Target, the SPI-1 type III secretion system protein OrgC: MDSAPLSNGGDVDLYDAFYQRLLALPESASSETLKDSIYQEMNAFKDPKSGDSAFVSFEQQTAMLQNMLAKVEPGTHLYEALNGVLVGTMNAQSQMTSWMQEIILSGGENKEAIDW

Starting minibinder: SYYQKLRFGNEVGKILLDILVKAPDRYFDELLRRLREVIKDSGAKLEVRERTPDRLIVRLIFDFRTIPSSTMKRTMKKAVLSTKEFLEEIKARN

Co-folded model of the target and the binder:
Amino acid sequence: MDSAPLSNGGDVDLYDAFYQRLLALPESASSETLKDSIYQEMNAFKDPKSGDSAFVSFEQQTAMLQNMLAKVEPGTHLYEALNGVLVGTMNAQSQMTSWMQEIILSGGENKEAIDW
Amino acid sequence: SYYQKLRFGNEVGKILLDILVKAPDRYFDELLRRLREVIKDSGAKLEVRERTPDRLIVRLIFDFRTIPSSTMKRTMKKAVLSTKEFLEEIKARN
């Protein structure tokens, strides 16, 4: 049944739109294959209304993945893949945060290490 | 004067390091050569985001799905240090 959403209710349409893309993935795919597919889908996903990329920041990516995990049945390959992507993304964010000061200092004096 | 500034960012599956360099354009080919050498065995990619007569923005792109954490960290540090050393060299020529 392909009914349109009733209304534009903030973030509901965006998350539901992405969820529908995940449901189109092969049910028989391994969790490893599904992880690659999820990264690809997230990278390609545009807000249906604006056409802009929907998941740019770590925060936007993790919020989407947590929303999907609440919708998908635990114990499925898709659930395992979503969790793997979430953990990988959170680990990357944590690592980058812990490195920033050290990498900035490698450039010399602190004045070289400012967001612009 | 000549300087660098850094910006950290991300895309899905990737960590980004942007290096803004303020210097005359005539120095950018050599800087780019050095940066490409720094990253050549790391798995990282380099994009030139902007190049003007007095400014270069280089983006280093790290696929954290395939590049080990220690390699990403080491490569970022080397790139930033190499840029700093290059800028010190060209300042000393004047």

All structures and binding effects here are computed predictions, not measurements.

Step 1. Scoring of R7Q/D18E/K77R places its predicted binding level with the parent, the starting design. Binder positions 7 and 18 let go of target Trp116, as do Lys5 and the backbone of Leu6. Arg77, in the binder's second helix, keeps the salt bridge that lysine made to target Glu102. The contacts do not explain why the losses at Trp116 cost so little. The parent stays.

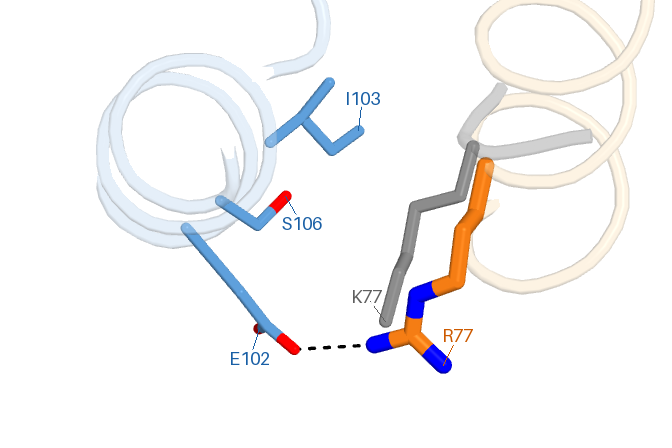
K77R beside target Glu102, Ile103 and Ser106, with the old side chain gray, the new one orange and target residues blue. Only one of the repeated predictions is pictured each time, with dashes for its possible hydrogen bonds; the description keeps to bonds found in a majority of the models.

Step 2. Incorporating V12T/L81I/K84I is predicted to reduce affinity. The binder's loop residue Val12 sits against target Tyr39, Met42, Asn43 and Gln61. Threonine, similar in size, loses Gln61, and its hydroxyl may suit this partly hydrophobic site poorly. The new isoleucines rest on target Ser106 and Gly107 and could share the cost.

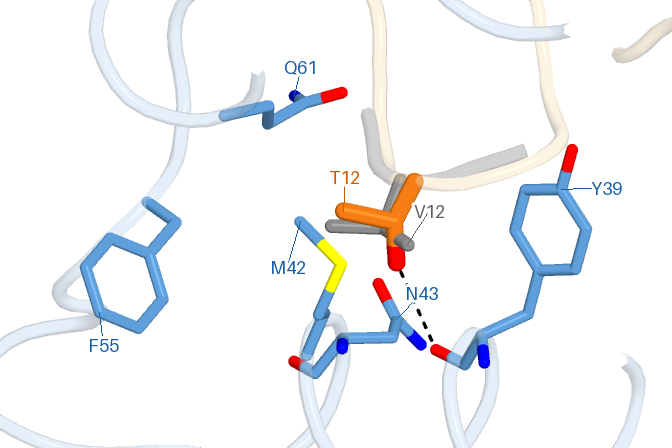
V12T among target Tyr39, Met42, Asn43 and Gln61.

Step 3. Our calculations indicate that K5R/F8V disfavors complex formation. Phe8, on the binder's first strand, covers target Met96, Met100, Ile103 and Ile104. Valine reaches only the methionines, probably leaving this hydrophobic patch underfilled. Binder Arg5 also sits more loosely against target Trp116 than lysine did.

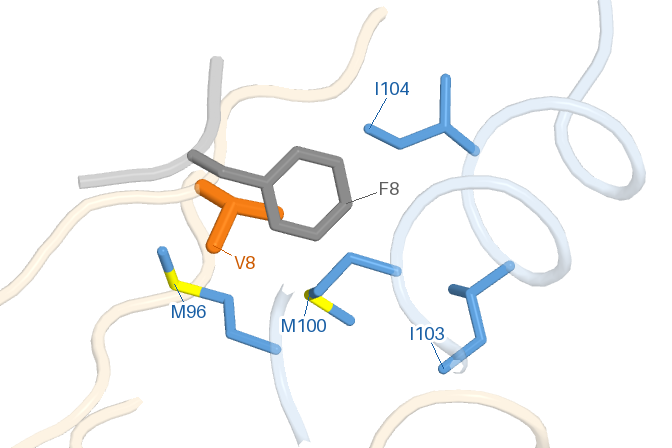
F8V facing target Met96, Met100, Ile103 and Ile104.

Step 4. Adding N10H/M76F should make binding weaker. Binder Asn10 hydrogen-bonds to the target backbone at Val56, and histidine moves that bond to Phe58. Binder Phe76 retains methionine's partners, target Trp99 and Ile103, while binder Lys77 loses Ile103. Either rigid ring may fit less well than the side chain it replaces.

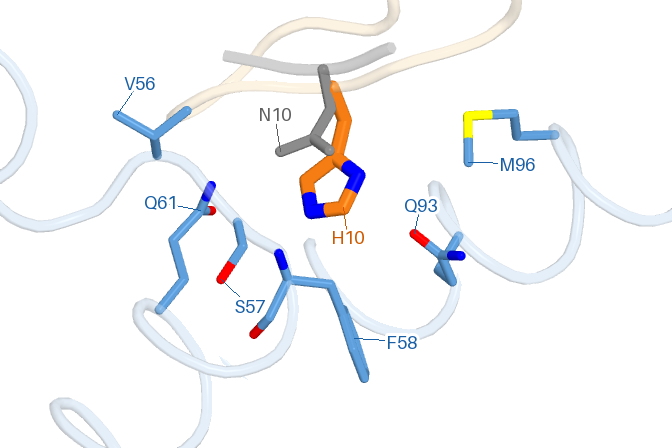
N10H alongside target Val56, Ser57 and Phe58.

Step 5. The K45E/F64Y variant, modelled with the target, appears to be a stronger binder and becomes the parent. Binder position 45 makes no lasting contact before or after. Tyr64 keeps the binder loop's aromatic ring on target Ala92 but leaves Thr89, and binder Ser69 loses its hydrogen bond to target Gln95. These contacts do not explain the gain, and neither substitution can be credited alone.

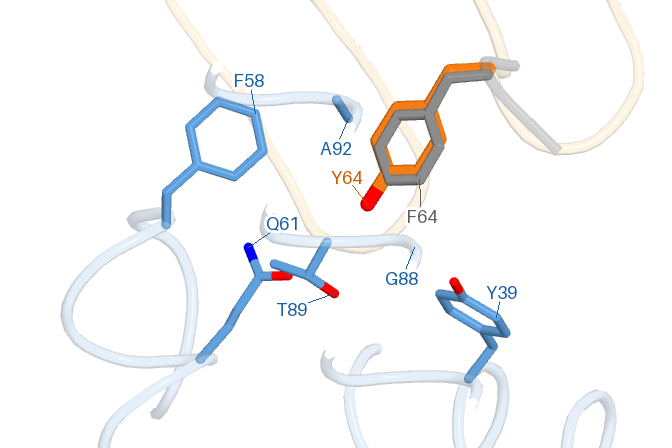
F64Y near target Phe58, Thr89 and Ala92.

Step 6. Against the target, V12F/I57V/K73H is predicted to perform far worse than the parent. Binder Phe12 gives up target Tyr39 and Asn43 and reaches Phe55 and Met64, suggesting that the ring is too large for valine's site. Binder Val57 falls short of target Trp116, and His73 replaces lysine's salt bridge to target Glu102 with a hydrogen bond.

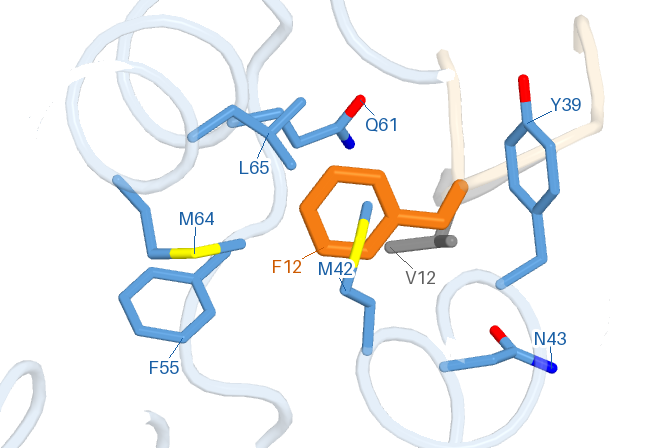
V12F among target Tyr39, Met42, Phe55, Gln61 and Met64.

Step 7. Scoring of F8V/I15L places its predicted binding below the parent. Binder Val8 again misses target Ile103 and Ile104, while Leu15 keeps target Met96 and adds Phe58. A second setback involving valine suggests that position 8 needs more bulk.

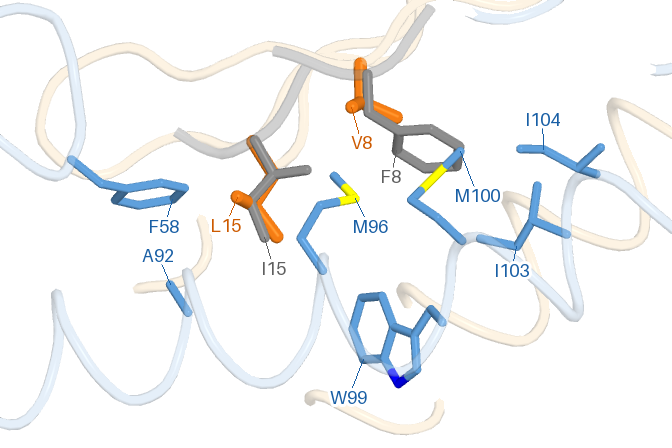
F8V/I15L with target Phe58, Met96, Met100, Ile103 and Ile104.

Step 8. Incorporating V12R/S69V is expected to reduce affinity sharply. Binder Arg12 leaves most of valine's site, forming a salt bridge with target Glu32 but approaching the like-charged Lys35. The binder shifts, and its Arg7 and Asn10 lose their hydrogen bonds to the target backbone. Binder position 69 stays on target Trp99, so the long, charged arginine seems the likelier cause.

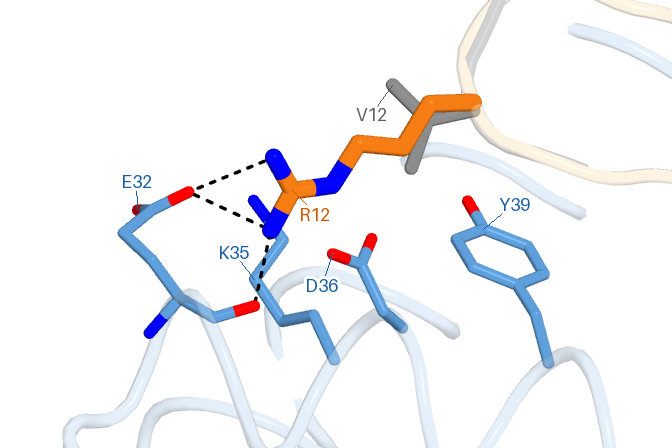
V12R near target Glu32, Lys35 and Tyr39, with the old binder laid onto the new pose.

Step 9. Our calculations indicate that E11D/R65M strongly disfavors complex formation. Binder position 11 only grazes the target with either acid. Met65 still lies on target Tyr39 but lacks arginine's positive charge, which can interact favorably with an aromatic ring. That may matter, as may binder Met72 leaving target Trp99.

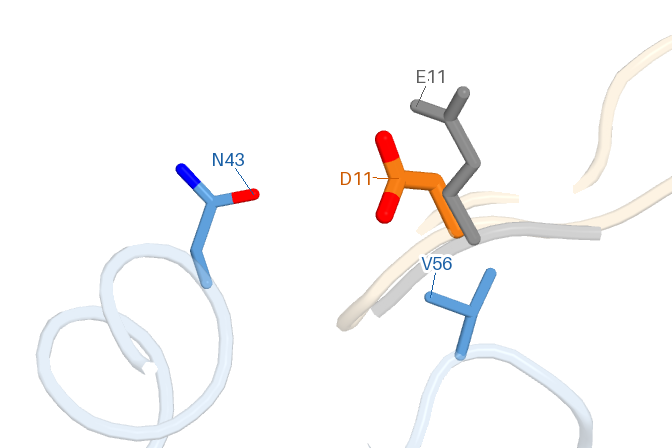
E11D near target Asn43 and Val56.

Step 10. Adding R65M/K84I should make binding much weaker. The two positions keep their respective partners, target Tyr39 and Gly107, while binder Leu6 and Phe8 lose target Ile104. R65M is common to this large drop and the previous one, which points to a need for arginine without isolating it.

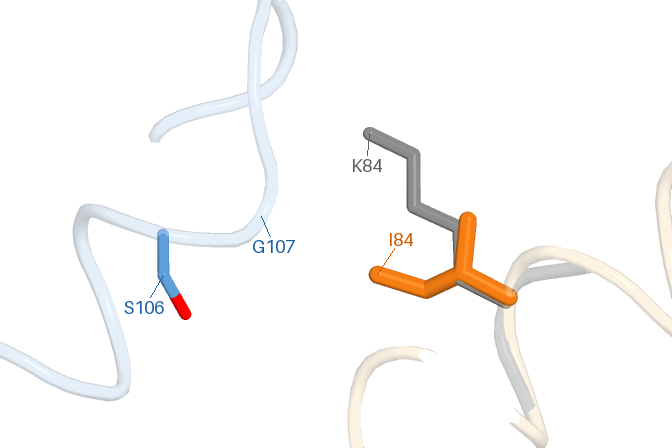
K84I beside target Ser106 and Gly107.

Step 11. The modelled K5S/Y64L variant appears to be a far weaker binder. Binder Ser5 touches target Glu112 in place of Trp116, and Leu64 stays on target Ala92. Losing lysine's long chain against the tryptophan, or the broad ring at position 64, could account for the drop. A new salt bridge from binder Arg65 to target Asp36 does not make up for it.

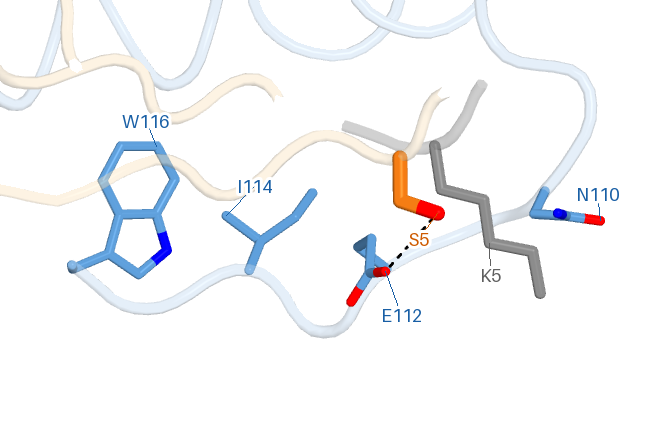
K5S near target Glu112 and Trp116.

Step 12. Against the target, I15N/Y64H/S69A is predicted to perform far worse than the parent. The variant cannot be placed reliably, so its contacts are unknown. In the parent, Ile15, Tyr64 and Ser69 meet target Met96, Ala92 and Trp99 respectively. More polar residues at 15 and 64 plausibly suit this hydrophobic helix face poorly.

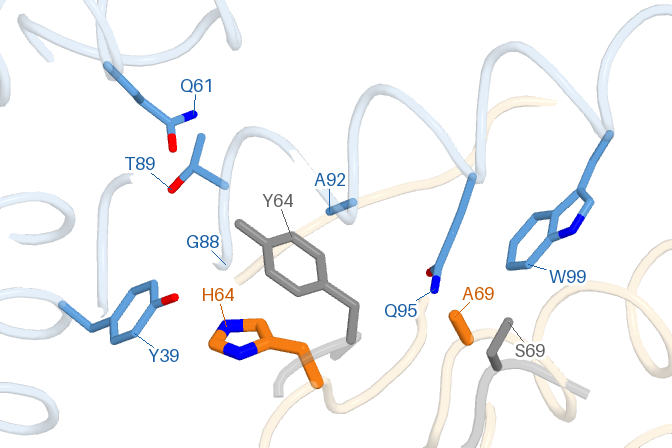
Y64H/S69A near target Ala92, Gln95 and Trp99, with the variant laid onto the parent's pose.

Step 13. Scoring of F8W/V80I puts its predicted binding level with the parent, which is retained. Binder Trp8 keeps target Met96, Met100 and Ile103 and trades Ile104 for Ile114. Binder Ile80 settles onto target Ile103 as binder Met76 leaves it. A larger aromatic at position 8 seems tolerated, at least in this pairing.

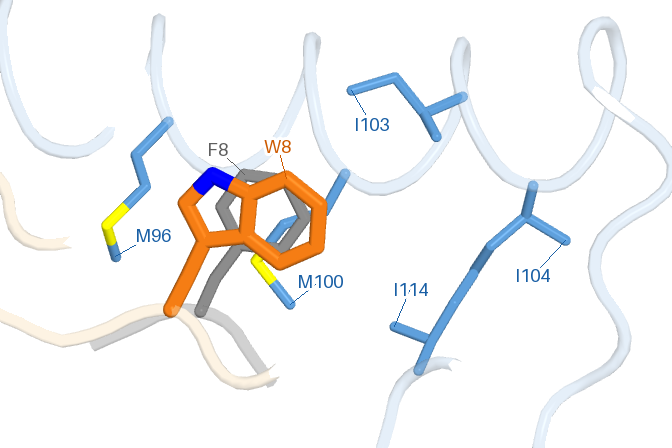
F8W against target Met96, Met100, Ile103 and Ile114.

Step 14. Incorporating R65Y/M76F is predicted to reduce affinity greatly. Binder Tyr65 still meets target Tyr39, but Phe76 holds only target Trp99, losing Ile103. Binder Phe8 also loses target Met96, and Val12 loses target Tyr39. The new rings may disturb neighbouring packing, and position 65 again lacks its charge.

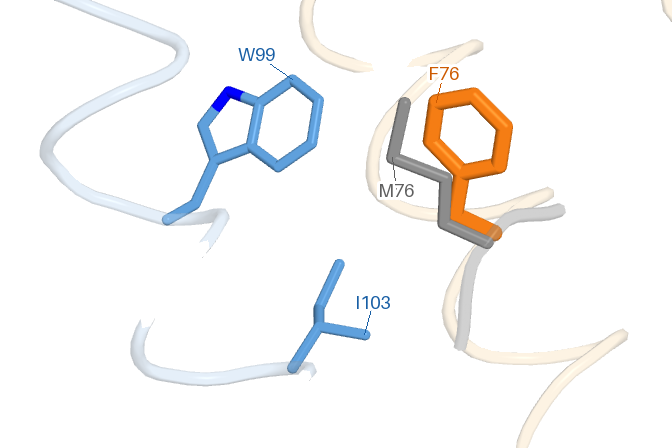
M76F beside target Trp99 and Ile103.

Step 15. Our calculations indicate that Y3W/G13Q disfavors complex formation. Binder position 3 stays off the interface. Binder Gln13 gains target Tyr39 while its neighbour Val12 loses it, so a side chain here may displace the valine or strain a loop that relies on glycine's flexibility.

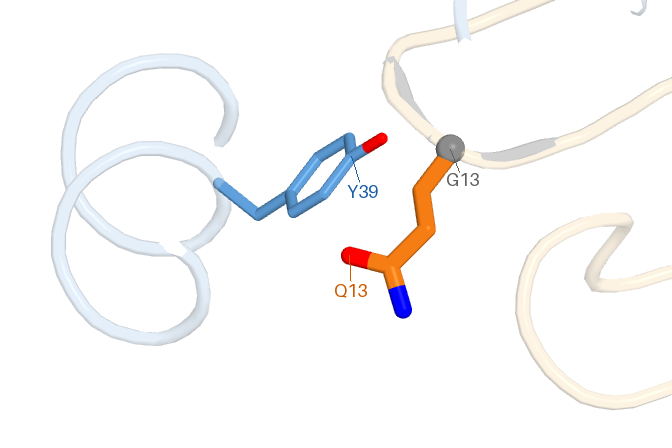
G13Q next to target Tyr39.

Step 16. Adding K5R/R7F/E11L should weaken binding. Binder positions 5 and 7 both release target Trp116, as does binder Leu20, and phenylalanine cannot replace arginine's side-chain hydrogen bond. Binder Leu11 remains peripheral. Uncovering the tryptophan may contribute, although similar losses were tolerated in step 1.

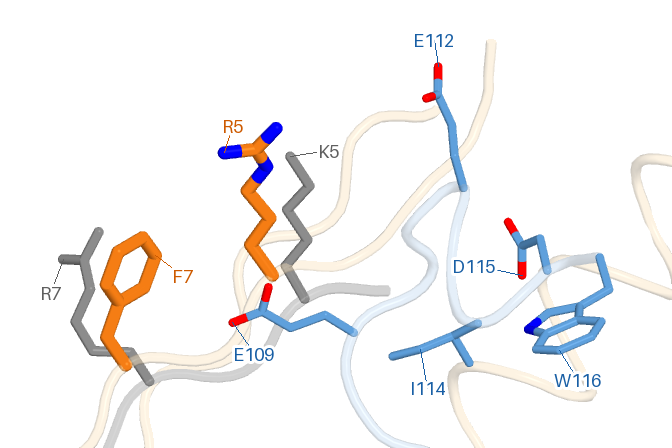
K5R/R7F near target Glu109 and Trp116.

Step 17. The modelled Q4M/L20A variant seems no different as a binder and is not kept. Binder Met4 lies closer against target Gly107 than glutamine did, and Ala20 still touches target Trp116. Leucine's bulk at position 20 appears dispensable, unless the methionine compensates.

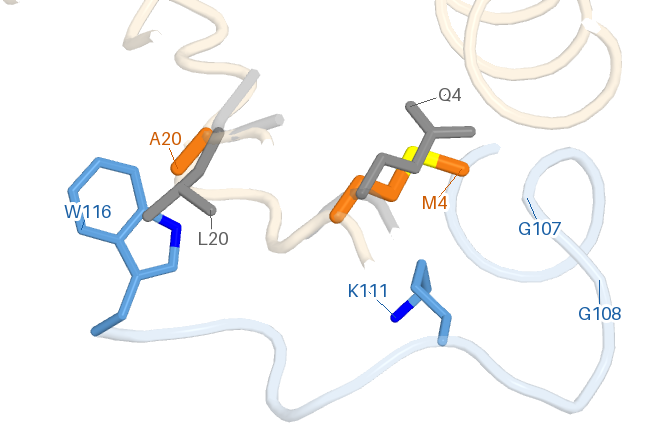
Q4M/L20A with target Gly107 and Trp116.

Step 18. Against the target, F8I/G9W/Y64Q is predicted to perform far worse than the parent. No dependable binding geometry emerges. The binder loses the rings facing target Met96, Met100 and Ala92, and gains a very large side chain where its Gly9 only skimmed Met96. Lost packing and crowding are both plausible causes.

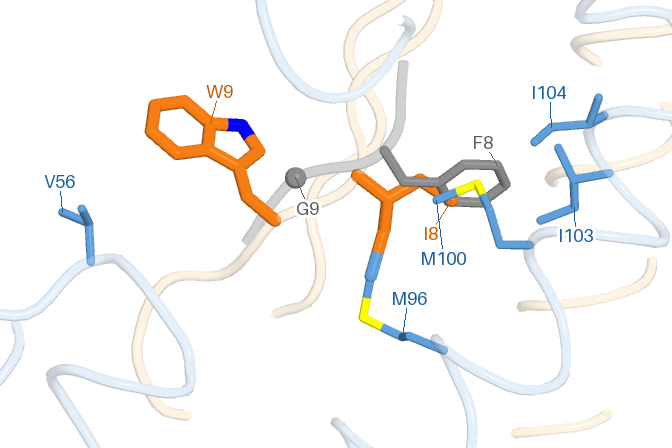
F8I/G9W with target Val56, Met96, Met100 and Ile103.

Step 19. Scoring of I57V/K73H/K78R places its predicted binding above the parent, and all three substitutions are kept. Binder Val57 reaches target Trp116 this time. Binder His73 stays on target Trp99 and exchanges the Glu102 salt bridge for a hydrogen bond, while position 78 remains without a stable partner. Elsewhere, binder Tyr64 gains target Phe58 and Ser69 regains its hydrogen bond to target Gln95, though Arg7 loses its hydrogen bond and Lys84 leaves target Gly107. No single substitution clearly explains the gain. Since I57V/K73H also appeared in step 6, V12F is the likely source of that drop.

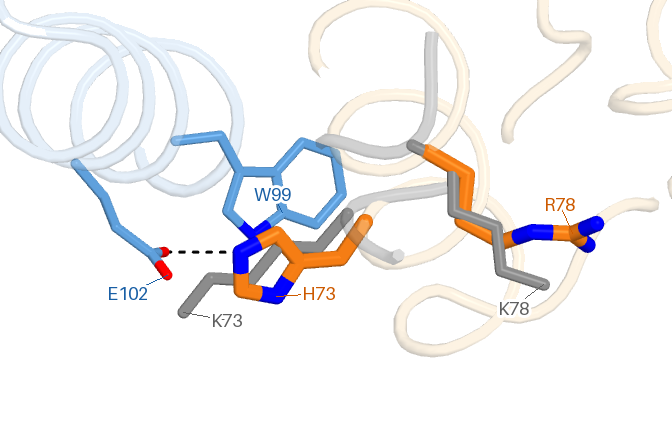
K73H/K78R with target Trp99 and Glu102.

The best design carries K45E/I57V/F64Y/K73H/K78R. It has a confidently modelled interface and is predicted to bind far better than the starting design.

Final sequence: SYYQKLRFGNEVGKILLDILVKAPDRYFDELLRRLREVIKDSGAELEVRERTPDRLVVRLIFDYRTIPSSTMHRTMKRAVLSTKEFLEEIKARN

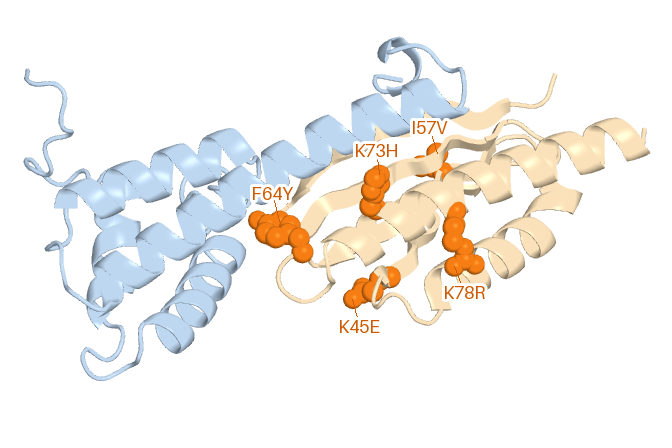
The final complex, with the target pale blue, the binder pale orange and the side chains that differ from the start as orange spheres.

The predictions favor a binder that covers the hydrophobic face of OrgC's helix from Ala92 to Ile103. Binder position 8 does best with a large aromatic against target Met96 and Met100, with Ile15 alongside and Tyr64 on target Phe58 and Ala92. The binder's Met72, His73, Met76 and Val80 cover target Trp99 and Ile103, while its His73 and Lys77 give target Glu102 a hydrogen bond and a salt bridge.

At target Tyr39, the favored binder residues are a compact, nonpolar Val12, a glycine at 13 and a positively charged Arg65. Binder Asn10 supplies a hydrogen bond to the backbone of target Val56. The binder's strand positions 5, 7, 18, 20 and 57 surround target Trp116 and tolerate some change.

Because substitutions came in groups, these preferences are inferences. The predictions argue against polar, charged or bulky residues at binder position 12, smaller ones at 8, and large ones in place of Gly9 or Gly13. They also disfavor phenylalanine at 76, leucine, histidine or glutamine at 64, and giving up the arginine at 65.